# A minibinder against a Panacea domain-containing protein

The target was a Panacea domain-containing protein from *Longimicrobium* sp.

Target sequence: MGDNRKLAELILYISARCEDDAAYGSTKLNKILFYADFLFYANTGVSITGQEYMRLDRGPAPRRLVVIRNELVDQGALTVRDQSYGRWRQKRPVALRPVDLSAFTTDEIASVDSVVREFWGMSATEVSDHSHRFDGWKLANDRETIPYPTALISDEAPSAEDHAIALQLGREWAARRAA

Starting binder: MSSKYEFVPVPRENGEEYLAFKQPKPSDDDPDEDDRLMVILLKRTKKGPVAKGIYVFDKNGNLIKER

Predicted starting complex, target first:
Amino acid sequence: MGDNRKLAELILYISARCEDDAAYGSTKLNKILFYADFLFYANTGVSITGQEYMRLDRGPAPRRLVVIRNELVDQGALTVRDQSYGRWRQKRPVALRPVDLSAFTTDEIASVDSVVREFWGMSATEVSDHSHRFDGWKLANDRETIPYPTALISDEAPSAEDHAIALQLGREWAARRAA
Amino acid sequence: MSSKYEFVPVPRENGEEYLAFKQPKPSDDDPDEDDRLMVILLKRTKKGPVAKGIYVFDKNGNLIKER
């Protein structure tokens, strides 16, 4: 179970940091959250928020995002504006109170800032397409959880021995289910 | 604290491990998407763990995806 308070404060932080990014909206929020959590996991062995991410057609999104965002709106901490960006309509989250930075370490915030900077000005479509290259997204089916260790994949091919052991594990798992 | 992920250490001569991740059923019943297993081969390195392979099995133990 993830940290809902950290997710809530991170939504506020990202929305405030992206105030001047005309391309920022709900789709981009989901992707910034995904990259922040998965890259922090890849670098440190833990995620920032502990949230589970769901495989969706437009890329990964936190399973609890809508619930937590709606709680923030109900509390008066966030509003979601309908705005036009070029030919597109966006739902743009806007922070209405300051973030509680005590929820985060310096390293966590630095990681989020680097993700925000990396995607600054990119359209929602560009960021979604970027997330489709992630192997964890490719290997999962729609609405399945994307496990964090998929962020650790290298370009090194597995050996024939590794492949054989993986096949044996799959058979053993299936046999336990049948029993 | 119910986990959707299982850790199955498989000792190897070089200290590698496999992690097994059982996917939960979708909230909508899709019989072809029932119970899937994702197995991730991790190797510890000086710079931290690295996944050398990812293997996805269906409910019958057939390999259906890999990386």

All structures and effects on binding described here were predicted by computation, not measured.

## The edges of the interface

The first step combined Tyr5Ile and Ala20Leu. Binder Tyr5, in a loop, lay against target Pro147, while Ala20 had no steady partner. With both replacements, binding was expected to increase, and the variant became the parent for the next step. Ile5 met target Glu52 and Thr145, and binder Phe7 reached target Pro147 and Pro149. Leu20 made no lasting contact, so repacking near the loop may explain the gain.

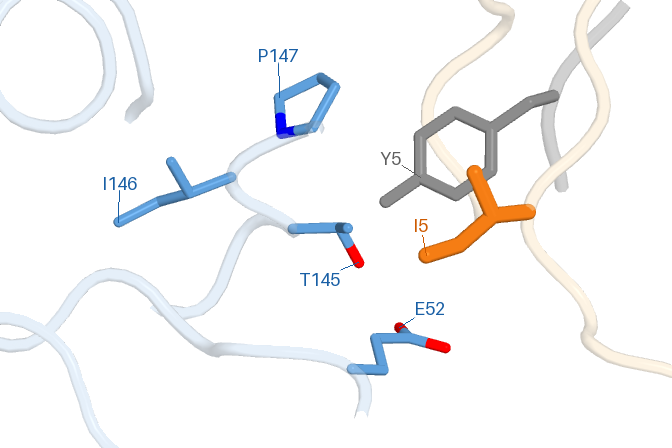
Tyr5Ile beside target Glu52, Thr145 and Pro147, with the old side chain gray, the new one orange and target residues blue. Each close-up shows one of several predicted models, with close polar atoms joined by dashes; the text follows the consensus of the predictions, so the two can differ.

Next came Lys22Ser, Pro24Leu and Val50Ile. The old residues only grazed the target: Lys22 at Trp173, Pro24 at Glu144 and Thr145, and Val50 at Leu152 and Ser154. The replacements left a stronger predicted binder, which became the parent. Ser22 hydrogen-bonded to target Trp173, and the larger Ile50 rested against target Ser154 and Glu156; either could have helped. Leu24 had no steady contact.

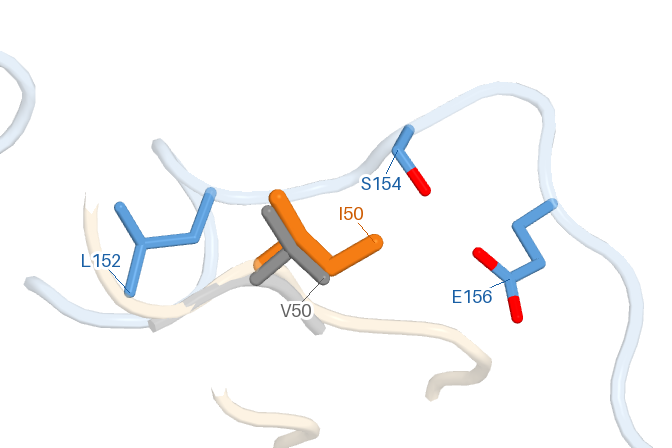
Val50Ile near target Leu152, Ser154 and Glu156.

## The binder's central strands

Asp35Glu and Leu37Thr altered a salt bridge to target Arg177 and a contact with target Trp173, respectively. For predicted binding, the pair was harmful, and it was dropped. Both interactions survived, so the contacts do not readily explain the decline.

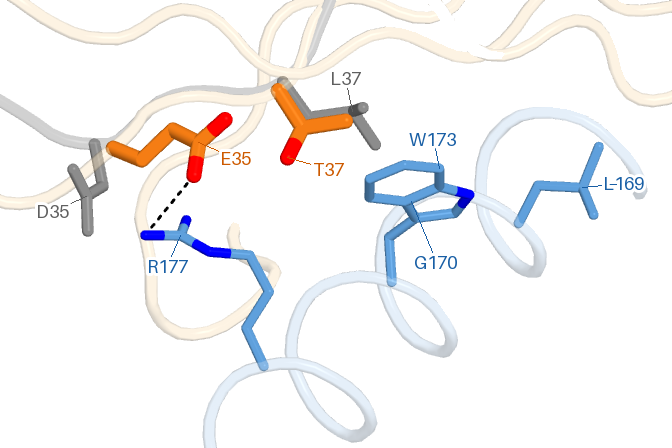
Leu37Thr and Asp35Glu near target Trp173 and Arg177.

Arg36His came with Ile40Ser. Binder Arg36 had hydrogen-bonded to the target's Leu139 backbone and Asn141 and formed a salt bridge with its Glu144; Ile40 covered target Pro149 and Thr150. The step appeared to impair modelled binding severely and was discarded. His36 reached only Glu144, and Ser40 scarcely met Pro149. Histidine was probably too short to span the polar network, and serine too small and polar to cover the proline ring, though their effects were not separated.

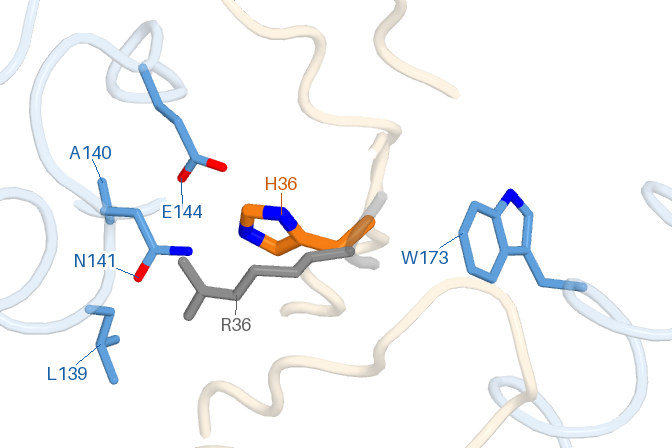
Arg36His among target Leu139, Asn141 and Glu144.

The next step joined Leu20Ile, Tyr55His and Lys59Asp. Binder Tyr55 lay against target His163 and Ala166, while Leu20 and Lys59 brushed the same helix farther along. Binding was expected to decrease, so the parent stayed. His55 hydrogen-bonded to target His163, Ile20 met target Leu169 and Asp59 met target Trp173. These apparently reasonable contacts left the cause unclear.

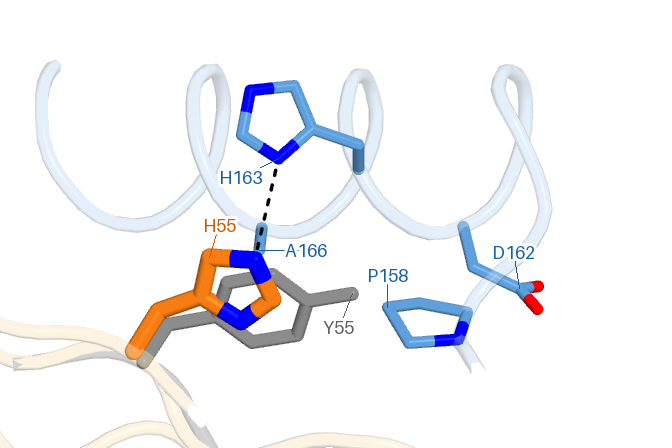
Tyr55His beside target His163 and Ala166.

Ala51Met and Val56Tyr changed the fourth strand, where Ala51 paired its backbone with those of target Leu152 and Ser154, and Val56 touched target Leu139. They left a far weaker predicted binder and were rejected. Met51 still touched Leu152 but lost the backbone hydrogen bonds, and Tyr56 hardly reached Leu139. The added bulk probably pushed the paired backbones apart.

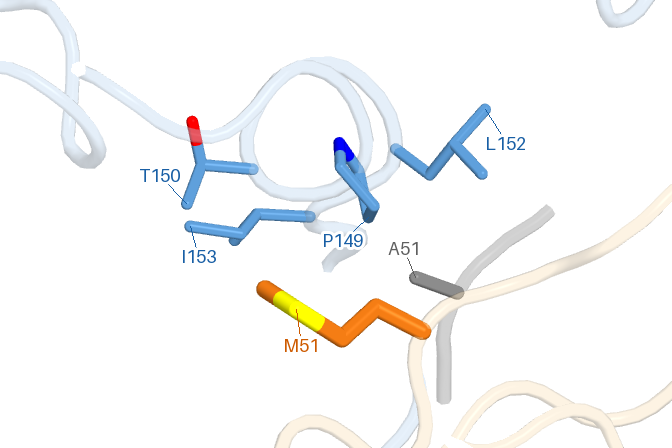
Ala51Met near target Pro149, Thr150, Leu152 and Ile153.

## Around target Glu144 and Thr145

Pro9Lys and Gln23Asn followed. Binder Pro9 had no steady partner, whereas Gln23 touched target Glu144 and hydrogen-bonded to the backbone of target Thr145. For predicted binding, the step was beneficial, and it supplied the new parent. Neither new residue held the target, but binder Leu24 now paired its backbone with Thr145 and leaned on Glu144. A better-seated loop may have outweighed the loss of the bonds from binder Ser22 and Asp35 to target Trp173 and Arg177.

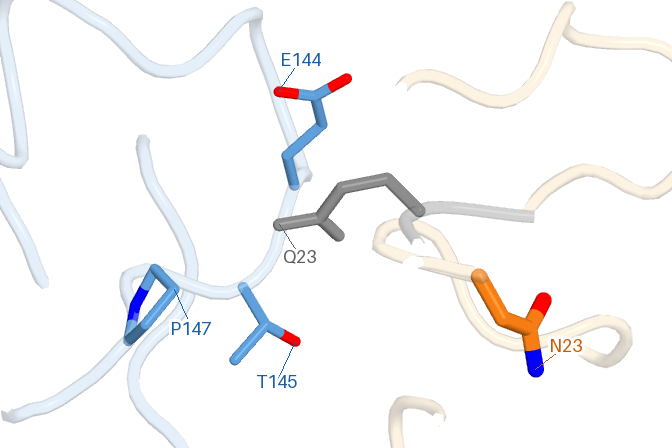
Gln23Asn near target Glu144, Thr145 and Pro147.

Lys4Glu, Leu24Tyr and Lys65Arg were made together. Besides the Leu24 pairing, they involved the light touch of Lys4 on target Met1 and Glu52, and the hold of Lys65 on target Lys138 and Leu139. They appeared to impair modelled binding and were not kept. Arg65 hydrogen-bonded to target Leu139 and Asn141, Glu4 had no partner, and Tyr24 moved to target Arg177. Binder Arg36 lost its bonds to Leu139 and Glu144, suggesting competition from Arg65, displacement of the loop, or both.

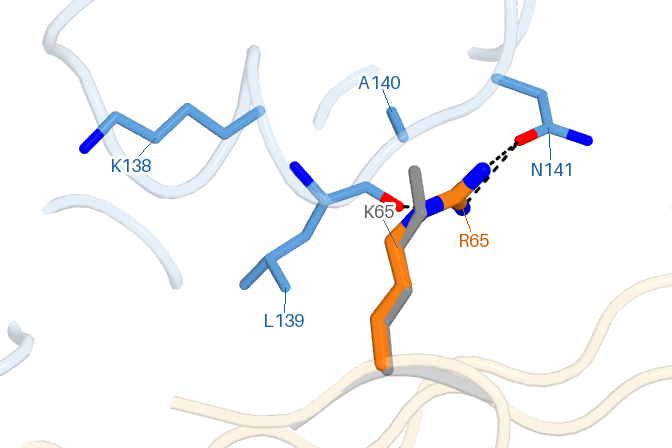
Lys65Arg beside target Lys138, Leu139 and Asn141.

## The acidic patch at target Asp162

Arg12Gln and Glu16Tyr removed, respectively, a salt bridge to target Asp162 and a like charge close to it. Binding was expected to fall below that of the parent, which was retained. Tyr16 rested against Asp162, while Gln12 only skimmed target Ile165. Relief of repulsion apparently did not repay the lost attraction.

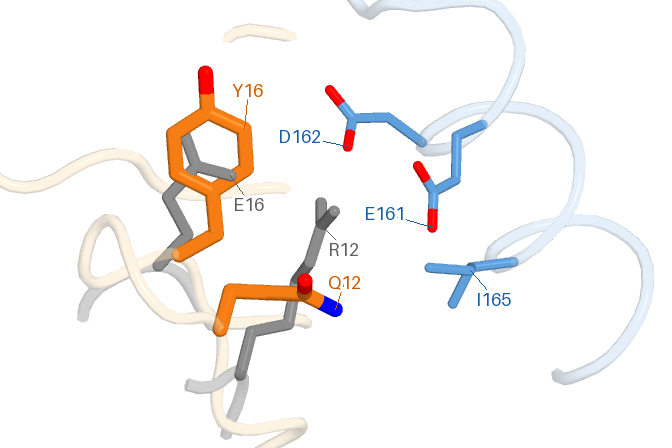
Arg12Gln and Glu16Tyr near target Glu161, Asp162 and Ile165.

Phe21Gly was paired with Lys52Ile. Binder Phe21 covered target Pro147 and Pro149, and Lys52 touched target Glu156 and formed a salt bridge with Asp162. The pair left a much weaker predicted binder and was set aside. Gly21 had no contact, and Ile52 met target Glu156 and Pro158 without the bridge. Losing either aromatic cover or charge pairing could have been costly, and glycine may also have loosened its strand.

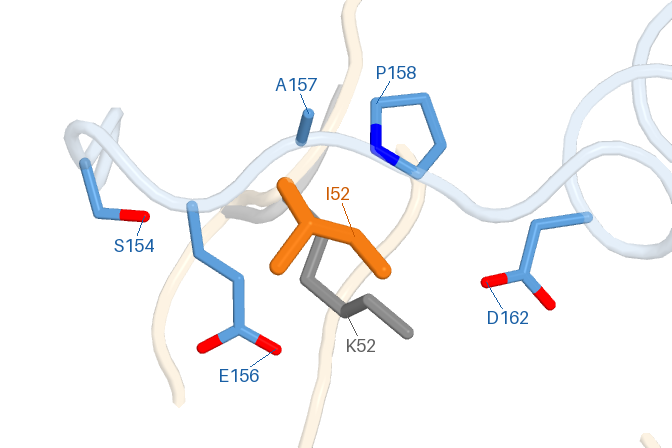
Lys52Ile among target Glu156, Pro158 and Asp162.

## The binder's loops and adjoining strands

Leu24Pro and Lys25Leu changed the loop where Leu24 hydrogen-bonded through its backbone to target Arg63 and Thr145, and Lys25 lay along target Arg143 and Glu144. For computed binding, this was harmful, and the parent stood. Neither new residue kept a steady contact, although binder Asn23 reached Glu144 and Thr145. Proline lacks an amide hydrogen and restricts the backbone, which plausibly disfavored the pairing.

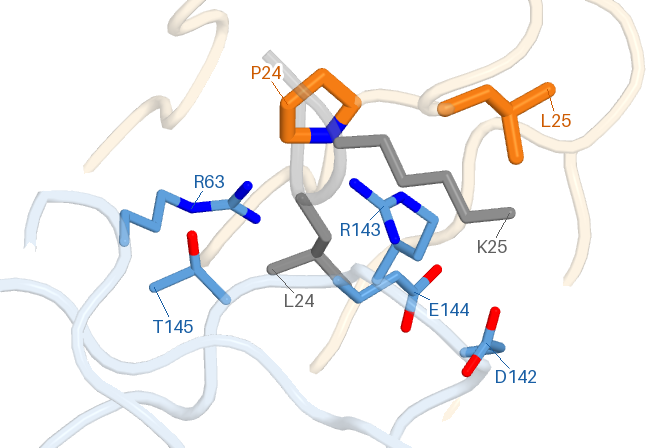
Leu24Pro and Lys25Leu near target Arg63, Arg143, Glu144 and Thr145.

Asp30Gln replaced a residue with no steady partner, and Lys59Met one that brushed target Trp173, Ala174 and Arg177. Together they appeared to have essentially no effect on predicted binding and were not carried forward. The new residues were just as uninvolved, suggesting that these charges mattered little.

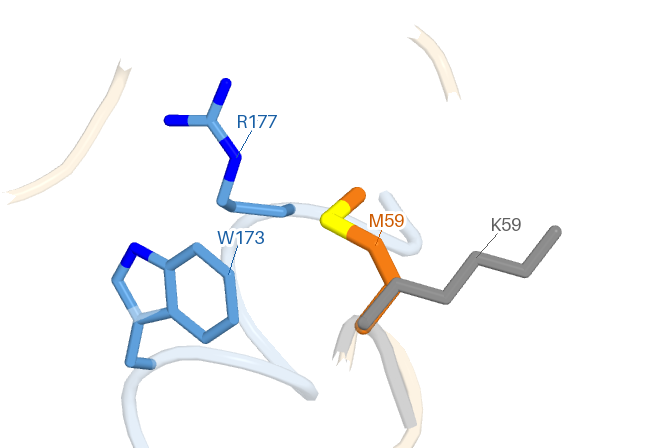
Lys59Met near target Trp173 and Arg177.

Asp35Trp came with Ile40Ala. Binder Asp35 now only grazed target Trp173 and Arg177, while Ile40 still covered target Pro149 and Thr150. Binding was expected to decrease sharply, and the variant was dropped. Trp35 lay against Arg177, but Ala40 lost contact and binder Leu24 lost its backbone pairing. As with Ile40Ser, a gap over Pro149 was a likely cause, though neither replacement was tested alone.

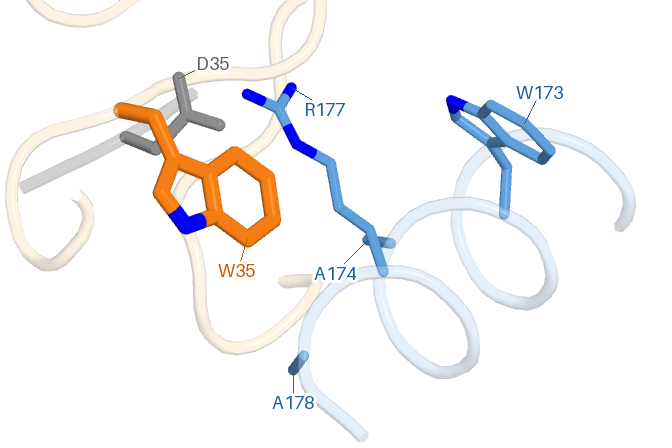
Asp35Trp beside target Trp173 and Arg177.

Leu24Pro returned with Glu66Gln, involving the Leu24 backbone pairing and a hydrogen bond from binder Glu66 to target His163. The pair left a weaker predicted binder and was discarded. Pro24 only brushed target Glu144, and Gln66 lost the hydrogen bond. Every replacement of Leu24 had accompanied a decline, consistent with a role in seating the loop.

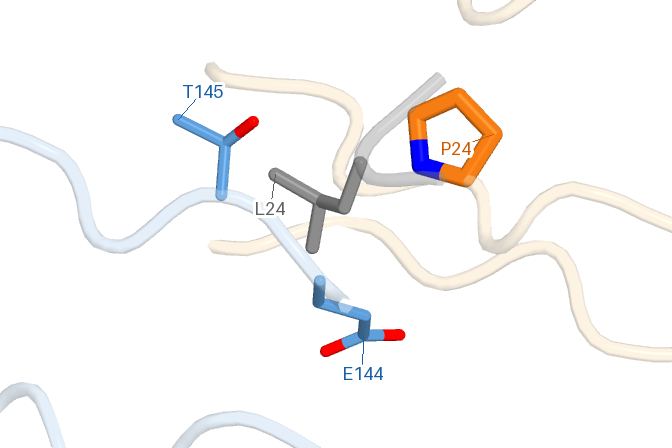
Leu24Pro near target Glu144 and Thr145.

Leu19Tyr, Lys25Leu and Lys52Ile were then combined. Binder Leu19 touched target Pro149, Lys25 flanked target Arg143 and Glu144, and Lys52 paired with target Asp162. For predicted binding, the step was very harmful, and the parent remained. Tyr19 lost contact, Leu25 kept only a faint one, and Ile52 touched Asp162 without complementing its charge. Both steps containing Lys52Ile also removed a contact with Pro149, so the blame could not be apportioned.

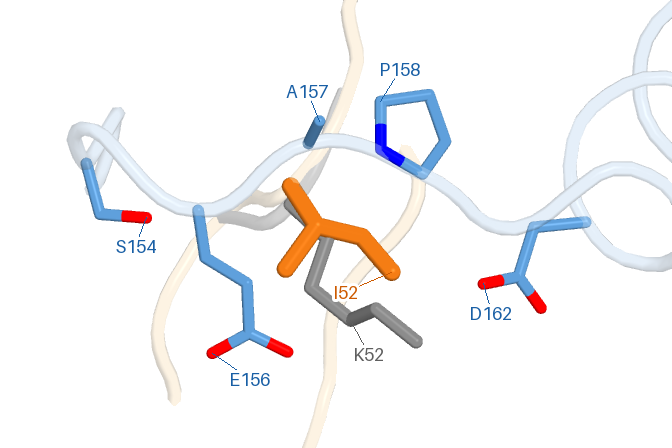
Lys52Ile beside target Glu156 and Asp162.

## The whole interface

The best design carried Tyr5Ile, Pro9Lys, Ala20Leu, Lys22Ser, Gln23Asn, Pro24Leu and Val50Ile. It was predicted to bind far better than the starting binder, with a confidently modelled interface.

Final binder: MSSKIEFVKVPRENGEEYLLFSNLKPSDDDPDEDDRLMVILLKRTKKGPIAKGIYVFDKNGNLIKER

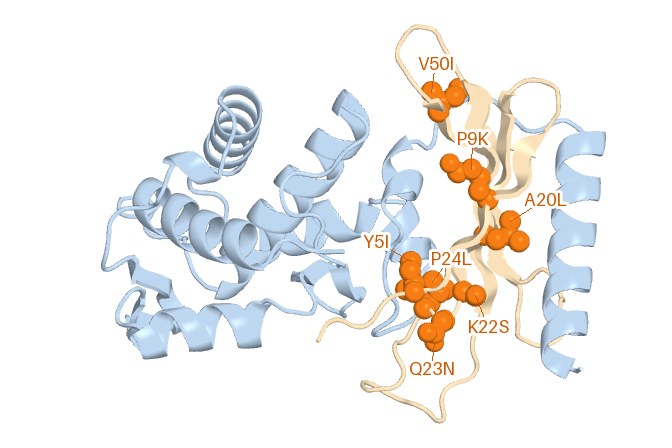
The final complex, with the target pale blue, the binder pale orange and side chains that differ from the start as orange spheres.

Because replacements came in groups, preferences at single positions remain inferences. The predictions favored hydrophobic binder residues Leu19, Phe21 and Ile40 over the target's Pro147, Pro149 and Thr150, and a small Ala51 where the backbone paired with target Leu152 and Ser154. They favored long, positive side chains opposite the target's acids: binder Arg36 at Glu144, and binder Arg12 and Lys52 at Asp162. They also favored a binder loop with Asn23 and Leu24, whose backbone could pair with target Thr145.

Binder positions 30 and 59 seemed tolerant, and the salt bridge to target Arg177 dispensable. The binder changes to avoid were shrinking residues 21 or 40, adding bulk at 51 and 56, removing the paired positive charges, and putting proline or tyrosine at 24.